# Changing a minibinder against an AraC family transcriptional regulator from Sphingobium

Target sequence: MTDTPTLSEVADKLHIAQRTLIRRLGRLGTTYQEITDRFLFCRAREMLENDQLAIKEIAAAIGFDDPANFGKAFKRWCGMSPGSYRKQRQDMGGTGPALSAETH

Starting minibinder: MSAKELQRELLILYIEFAAKSAEKELTKEYKKFVKKKLDDLIKLANKNIGKPNGIEEYKKTIKKYRKELKEFKKKQ

A model of the two together, with the target as the first chain:
């Protein structure tokens, strides 16, 4: 079960028909799925910045039953696996300090 | 409130805002409501700093949505 509401649920909360919601989002050049994917991607990306959170924990927190399904979804959203994304960010900050041996 | 409920609330709020924006229905009163809602959610995230419930991690996402609202506001 995912954490995201269905299109029907959201349309009901807004008191509009599903077709109307689809049309309105289409005017902005987007779809319900693109918005939900972006939302989940942004959340996952923020959580990946926390090195204390395992990929498995992130998957569970955003509503994926299986970390493998999260990995596939994240790769679709971003073009790389969650683990690769985290490693790339760590490598960008991986300039080693030259000073540690000389400090008290 | 759980991290699941927070995620649903943020998504619904974002889609409602987008749907109203597409129809040029963003009243001053509605924009104020959305801002207050996002500010309240940031307060919730702050109250959950250090807790393993996943709520703290939404703080940056909520701030990004607030920034996006500011940009839509300039277009109106």
């Amino acid at each position: 079960m995912t954490d995201t509401p269905t299109l029907s649920e959201v349309a009901d909360k807004l008191h509009i028909a599903q077709r109307t919601l689809i049309r309105r989002l289409g005017r902005l050049g987007t779809t319900y799925q693109e918005i939900t994917d972006r939302f989940l991607f942004c959340r996952a990306r923020e959580m990946l910045e926390n090195d204390q959170l395992a990929i498995k924990e992130i998957a569970a927190a955003i509503g994926f039953d299986d970390p493998a399904n999260f990995g596939k979804a994240f790769k679709r959203w971003c073009g790389m696996s969650p683990g690769s994304y985290r490693k790339q960010r760590q490598d960008m900050g991986g300039t080693g300090p030259a000073l540690s041996a000389e400090t008290h | 409130m759980s991290a699941k409920e927070l995620q649903r609330e943020l998504l619904i709020l974002y889609i409602e805002f987008a749907a109203k924006s597409a129809e040029k229905e963003l009243t001053k009163e509605y924009k104020k409501f959305v801002k207050k809602k996002l500010d309240d959610l940031i307060k919730l995230a702050n109250k959950n700093i250090g807790k393993p419930n996943g709520i703290e991690e939404y703080k940056k996402t909520i701030k990004k949505y607030r920034k996006e609202l500011k940009e839509f506001k300039k277009k109106q």

The structures and binding effects described here are plausible, but all are computed rather than measured.

## p.Glu25Pro

Binder Glu25, in a loop, only grazes target Arg24. The change p.Glu25Pro is predicted to be neutral, so the starting design remains the current lead. Proline makes no lasting target contact, but there was probably little to lose.

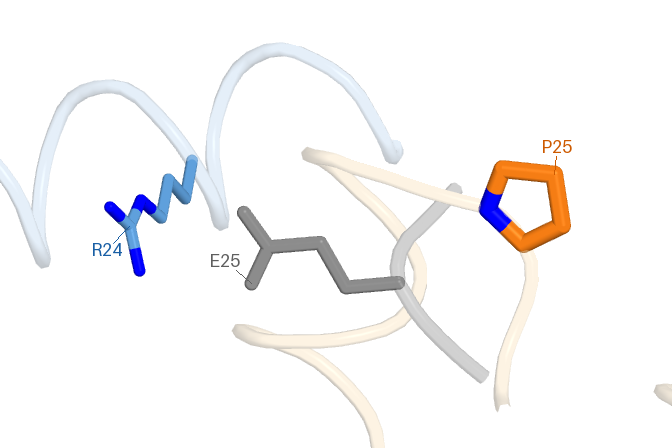
p.Glu25Pro near target Arg24, with the old side chain gray, the new one orange and the target's residues blue. These views use one predicted model apiece and draw its polar contacts as dashes; a bond that most other predictions lack is treated as absent in the text.

## p.Leu11Ile and p.Glu16Val

In the binder's first helix, Leu11 rests on target Thr4, Pro5, Thr36 and Phe39, and Glu16 on target Leu14. This mutant is predicted to leave binding unchanged. Val16 keeps Leu14, while Ile11 loses Thr36, a loss perhaps offset by added packing from binder Arg8 and Ile12.

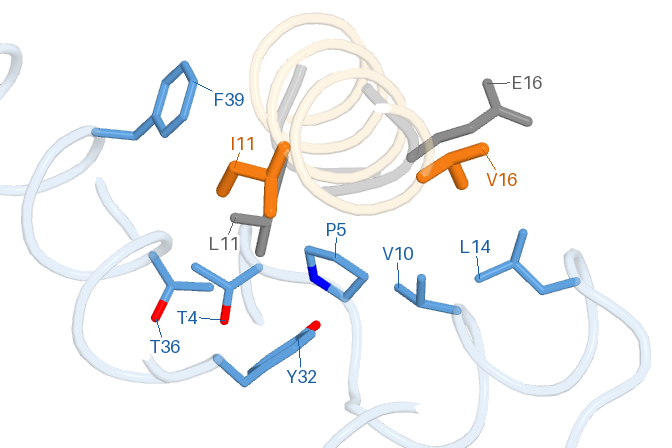
p.Leu11Ile and p.Glu16Val with target Thr4, Pro5, Leu14, Thr36 and Phe39.

## p.Glu68Trp

Glu68, in the binder's third helix, forms a salt bridge with target Arg38. Tryptophan here is predicted to be neutral. It finds no stable partner, and binder Tyr14 also loses its hydrogen bond to Arg38, suggesting that neither link is essential.

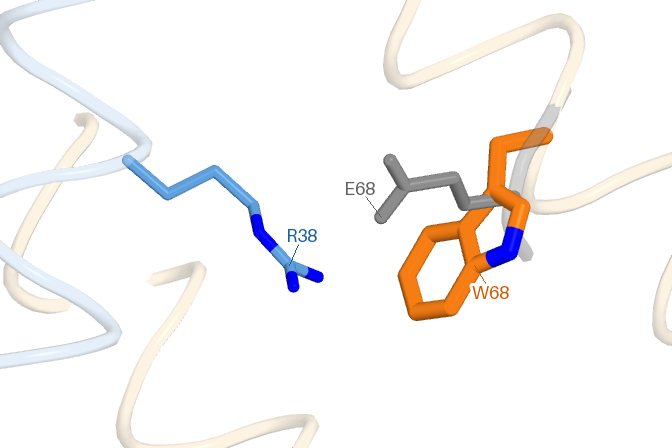
p.Glu68Trp near target Arg38.

## p.Glu16Asp and p.Glu25Asn

Binder Glu16 lies against target Leu14, and Glu25 brushes target Arg24. Together, the changes are predicted neither to boost nor to diminish binding. Asn25 has no steady contact, and the shorter Asp16 still reaches Leu14, so length seems unimportant there.

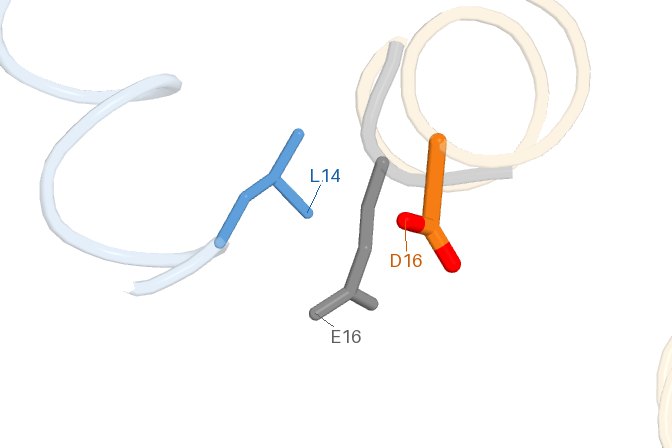
p.Glu16Asp beside target Leu14.

## p.Leu10Ile and p.Lys64Glu

Binder Leu10 touches target Phe39 from the first helix, while Lys64, in the third, sits near the like charge of target Arg45. The pair is predicted to be neutral. Ile10 keeps Phe39, and Glu64 turns repulsion into a salt bridge, which may be worth little because water competes for surface charges.

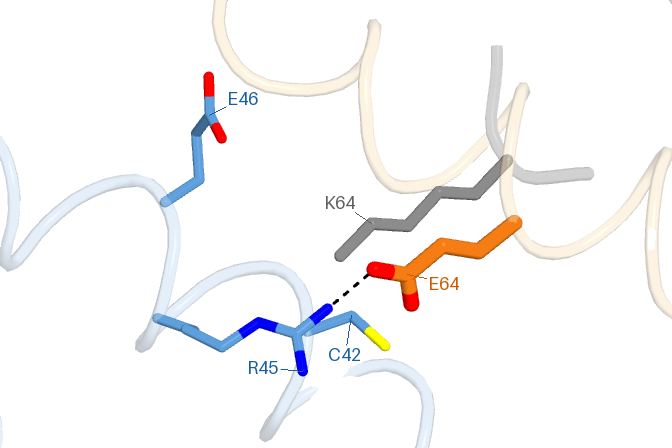
p.Lys64Glu with target Cys42, Arg45 and Glu46.

## p.Leu10Phe and p.Glu57Gln

Binder Leu10 meets target Phe39, and third-helix Glu57 meets target Met47. Complex stability is predicted to stay about the same. Phe10 retains Phe39, while Gln57 only skims target Glu46. Binder Tyr58 and Thr61 gain packing on Phe39, possibly balancing the losses.

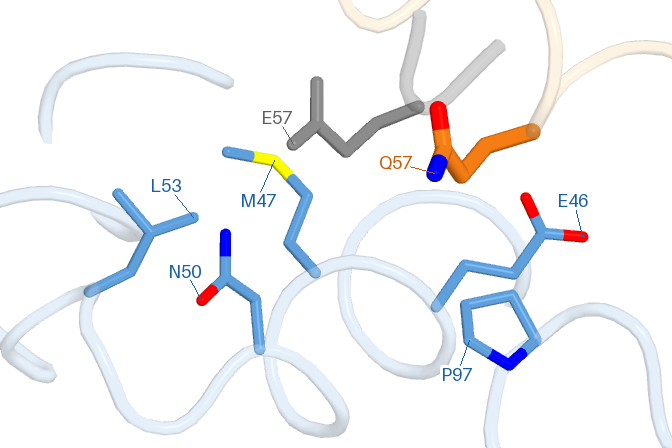
p.Glu57Gln with target Glu46, Met47, Asn50 and Leu53.

## p.Leu11Val and p.Ile15Phe

Binder Leu11 covers target Thr4, Pro5, Thr36 and Phe39; a turn along, Ile15 contacts target Val10, Leu21, Tyr32 and Ile35. These changes are predicted to be neutral. Val11 gives up both threonines, while Phe15 picks up Thr36 and trades Leu21 for Leu25. The larger residue may compensate for the smaller.

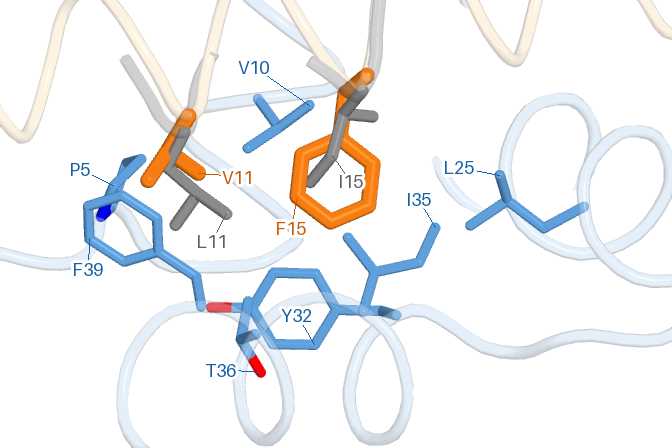
p.Leu11Val and p.Ile15Phe with target Pro5, Val10, Leu25, Tyr32, Ile35, Thr36 and Phe39.

## p.Leu10Met

Binder Leu10, which packs against target Phe39, now changes alone. Methionine is predicted to boost binding greatly, and this mutant becomes the current lead.

Met10 itself hardly touches Phe39, but the binder shifts on the target. Binder Ala22 and Glu23 gain backbone hydrogen bonds with target Arg27, and Glu25 replaces Glu23 as its salt-bridge partner. Binder Tyr14 loses its bond to target Arg38. The benefit probably comes from the new pose, which flexible methionine may permit where leucine, isoleucine and phenylalanine do not.

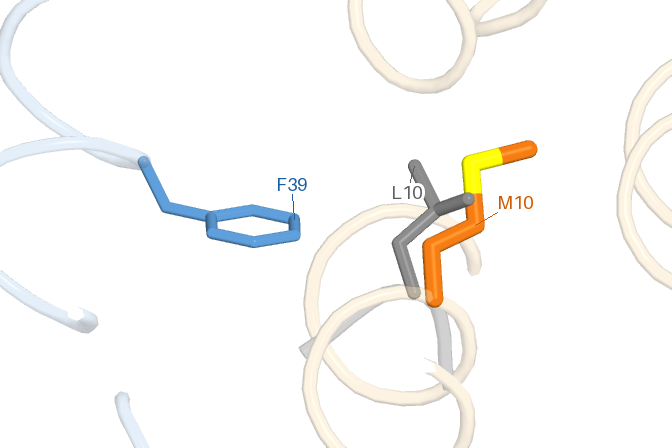
p.Leu10Met near target Phe39.

## p.Leu26Arg and p.Lys31Arg

In the current lead, loop residue Leu26 leans on target Arg27, and second-helix Lys31 on target Leu28. Arginine at both is predicted to be neutral. Arg26 has no lasting contact and Arg31 just grazes Arg27, so the original packing appears dispensable.

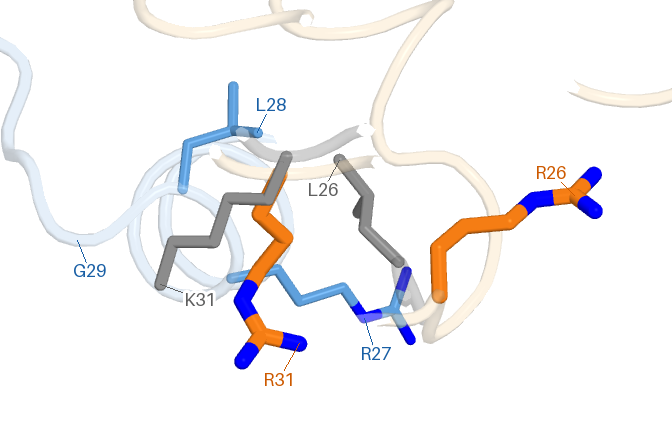
p.Leu26Arg and p.Lys31Arg with target Arg27, Leu28 and Gly29.

## p.Ala19Tyr

Ala19, in the binder's first helix, scarcely reaches target Leu14, Leu21 and Arg24. No real effect on binding is predicted for p.Ala19Tyr. Tyrosine packs against target Ile16, Thr20, Leu21 and Arg24 and forms a backbone hydrogen bond with Arg24. Why this brings no gain is unclear.

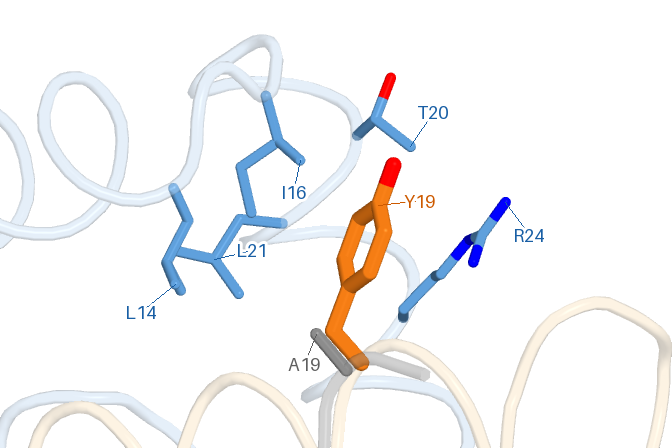
p.Ala19Tyr with target Leu14, Ile16, Thr20, Leu21 and Arg24.

## p.Gln7Leu

First-helix Gln7 hydrogen-bonds to the backbone of target Ile62. Leucine is predicted to be neutral. It cannot make that bond but settles against target Phe39, apparently an even exchange of polar for hydrophobic contact.

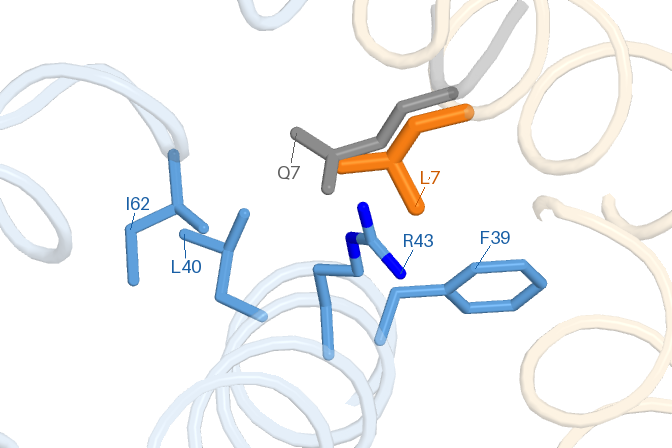
p.Gln7Leu with target Phe39, Leu40, Arg43 and Ile62.

## p.Lys24Glu and p.Glu25Pro

In the binder's loop, Lys24 brushes target Arg27 and Glu25 forms a salt bridge with it. The mutant is predicted to destabilize the complex severely and is discarded.

Neither new residue holds the target, and the pose shifts. Binder Glu23 and Leu26 release Arg27, Lys31 leaves target Leu28, and starting contacts such as binder Tyr14 with target Arg38 return. The loop's grip seems to matter, though neither change can be blamed alone.

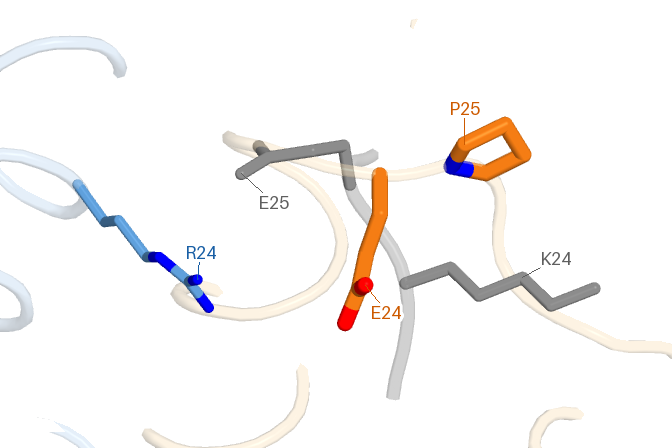
p.Lys24Glu and p.Glu25Pro near target Arg24, with the old binder laid onto the new pose.

## p.Val34Met

Val34, in the binder's second helix, sits against target Leu28. The change is predicted to be neutral. Methionine keeps the contact and binder Leu38 joins in, so either hydrophobic side chain seems adequate.

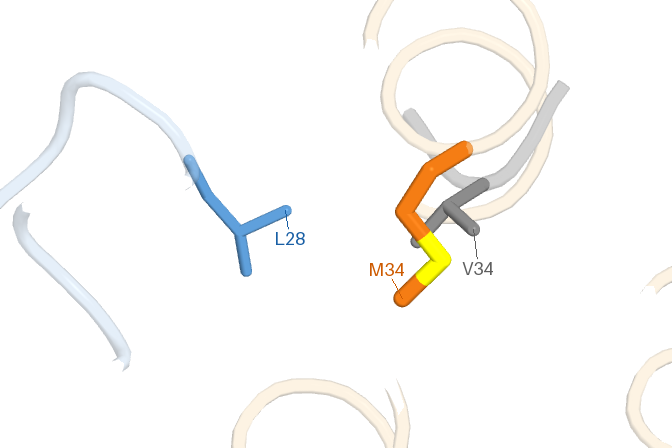
p.Val34Met beside target Leu28.

## p.Leu38Gln

A turn further on, binder Leu38 only lightly touches target Leu28. Glutamine is predicted to be strongly deleterious, and the current lead stands. Gln38 makes no steady target contact, and binder Glu23, Glu25 and Leu26 lose their links to target Arg27. Leucine may support the binder's own hydrophobic packing and so position the loop.

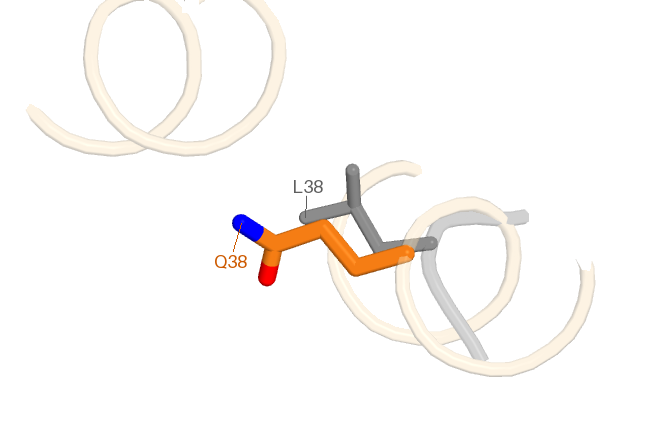
p.Leu38Gln with the old binder laid onto the new pose and no target residue close enough to draw.

## p.Ala19Val

Binder Ala19 is barely within reach of target Leu14, Leu21 and Arg24. Valine is predicted neither to stabilize nor to destabilize the complex. It packs against target Ile16 and Arg24, and as with tyrosine, filling this space seems to add little.

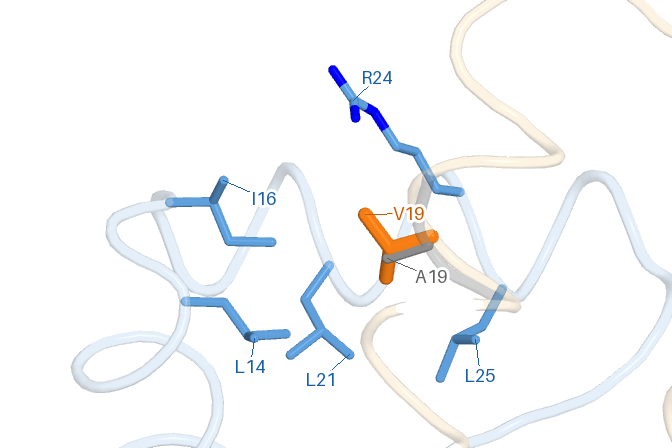
p.Ala19Val with target Leu14, Ile16, Leu21, Arg24 and Leu25.

## p.Ala3Leu

Near the binder's N-terminus, Ala3 skims target Arg43. This change is predicted to be neutral. Leucine comes no more firmly into contact, suggesting a peripheral position.

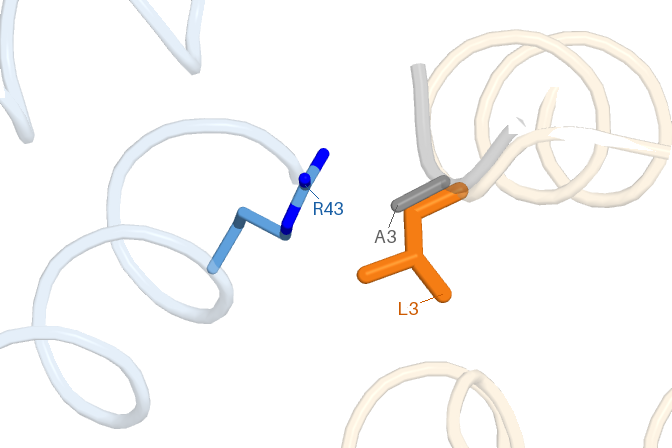
p.Ala3Leu near target Arg43.

## p.Arg8Tyr and p.Ala18Trp

Binder Arg8 hydrogen-bonds to the backbone of target Asp3, rests on Pro5 and forms a salt bridge with Glu9. Ala18, in the same helix, grazes target Leu25 and Leu28. The pair is predicted to diminish binding sharply and is dropped.

Tyr8 keeps only Pro5, while Trp18 packs against target Leu25, Leu28, Thr30 and Ile35. Lost polar anchoring, crowding by tryptophan, or both could be responsible.

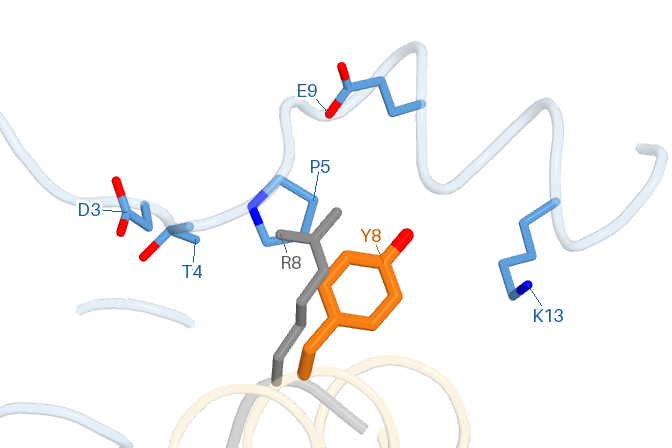
p.Arg8Tyr with target Asp3, Thr4, Pro5, Glu9 and Lys13.

## p.Glu25Pro and p.Ala45Pro

Binder Glu25 pairs with target Arg27, and second-helix Ala45 just reaches target Phe39. The two prolines are predicted to be beneficial, and this mutant becomes the current lead.

Pro25 gives up the salt bridge, while Pro45 packs against target Phe39 and Arg43. Its ring against the aromatic side chain is a plausible source of the gain, but neither change is tested alone in this pose. The loss of Glu25 is evidently tolerable here.

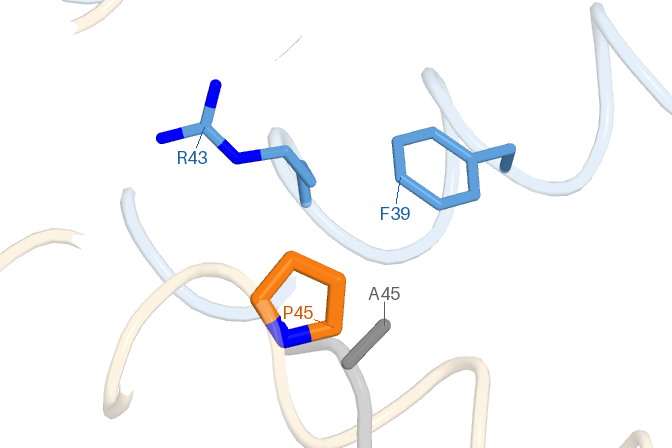
p.Ala45Pro with target Phe39 and Arg43.

## p.Ala19Leu and p.Leu26Phe

Binder Ala19 lightly touches target Leu14, Leu21 and Arg24, and Leu26 lies on target Arg27. This mutant is predicted to be highly deleterious and is not kept.

Leu19 packs against target Leu21, Arg24 and Leu25, while Phe26 moves to Leu28. Binder Ala22 loses its packing on Arg27, and Gln7 and Leu11 lose target Ile62 and Thr4, respectively. The added bulk may disturb the fit along the first helix, but both positions tolerate other large residues, so the cause is uncertain.

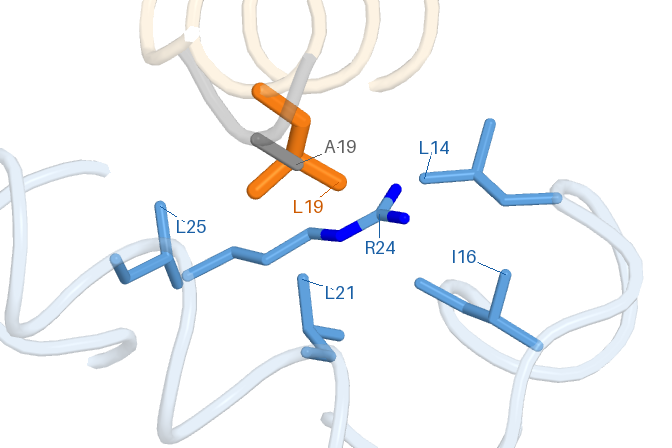
p.Ala19Leu with target Leu14, Ile16, Leu21, Arg24 and Leu25.

## What this target wants from a binder

The best design carries p.Leu10Met, p.Glu25Pro and p.Ala45Pro and is predicted to bind far better than the start, with a confidently modelled interface.

Final sequence: MSAKELQREMLILYIEFAAKSAEKPLTKEYKKFVKKKLDDLIKLPNKNIGKPNGIEEYKKTIKKYRKELKEFKKKQ

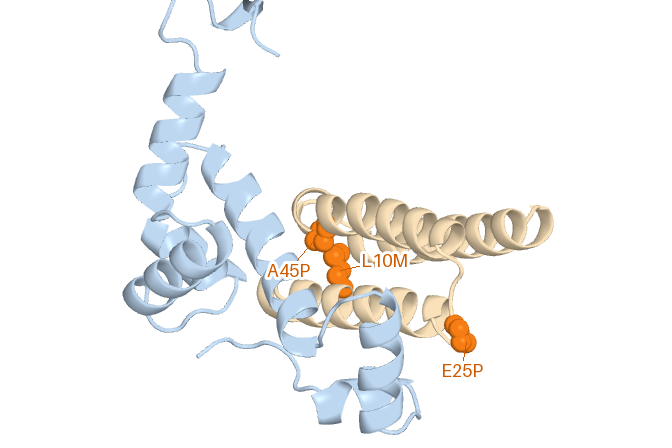
The final complex, with the target pale blue, the binder pale orange and side chains that differ from the start as orange spheres.

The predictions favor a first helix with hydrophobic side chains at 11, 12, 14 and 15, covering target Pro5, Val10, Tyr32, Ile35 and Phe39. Methionine is preferred at 10, apparently for the pose it allows. Arg8 suits the target's Asp3 backbone and acidic Glu9, while position 7 accepts glutamine or leucine.

They also favor backbone hydrogen bonds from binder Ala22 and Glu23 to target Arg27, a hydrophobic residue at 34 against target Leu28, and leucine at 38. Further along the second helix, Ile42, Pro45 and the polar Asn46 engage the patch around target Phe39, Arg43 and Glu46.

The models argue against glutamine at 38 and against pairing Glu24 with Pro25, Tyr8 with Trp18, or Leu19 with Phe26. Extra bulk at 3 or 19 and charge changes on the third helix bring no predicted gain.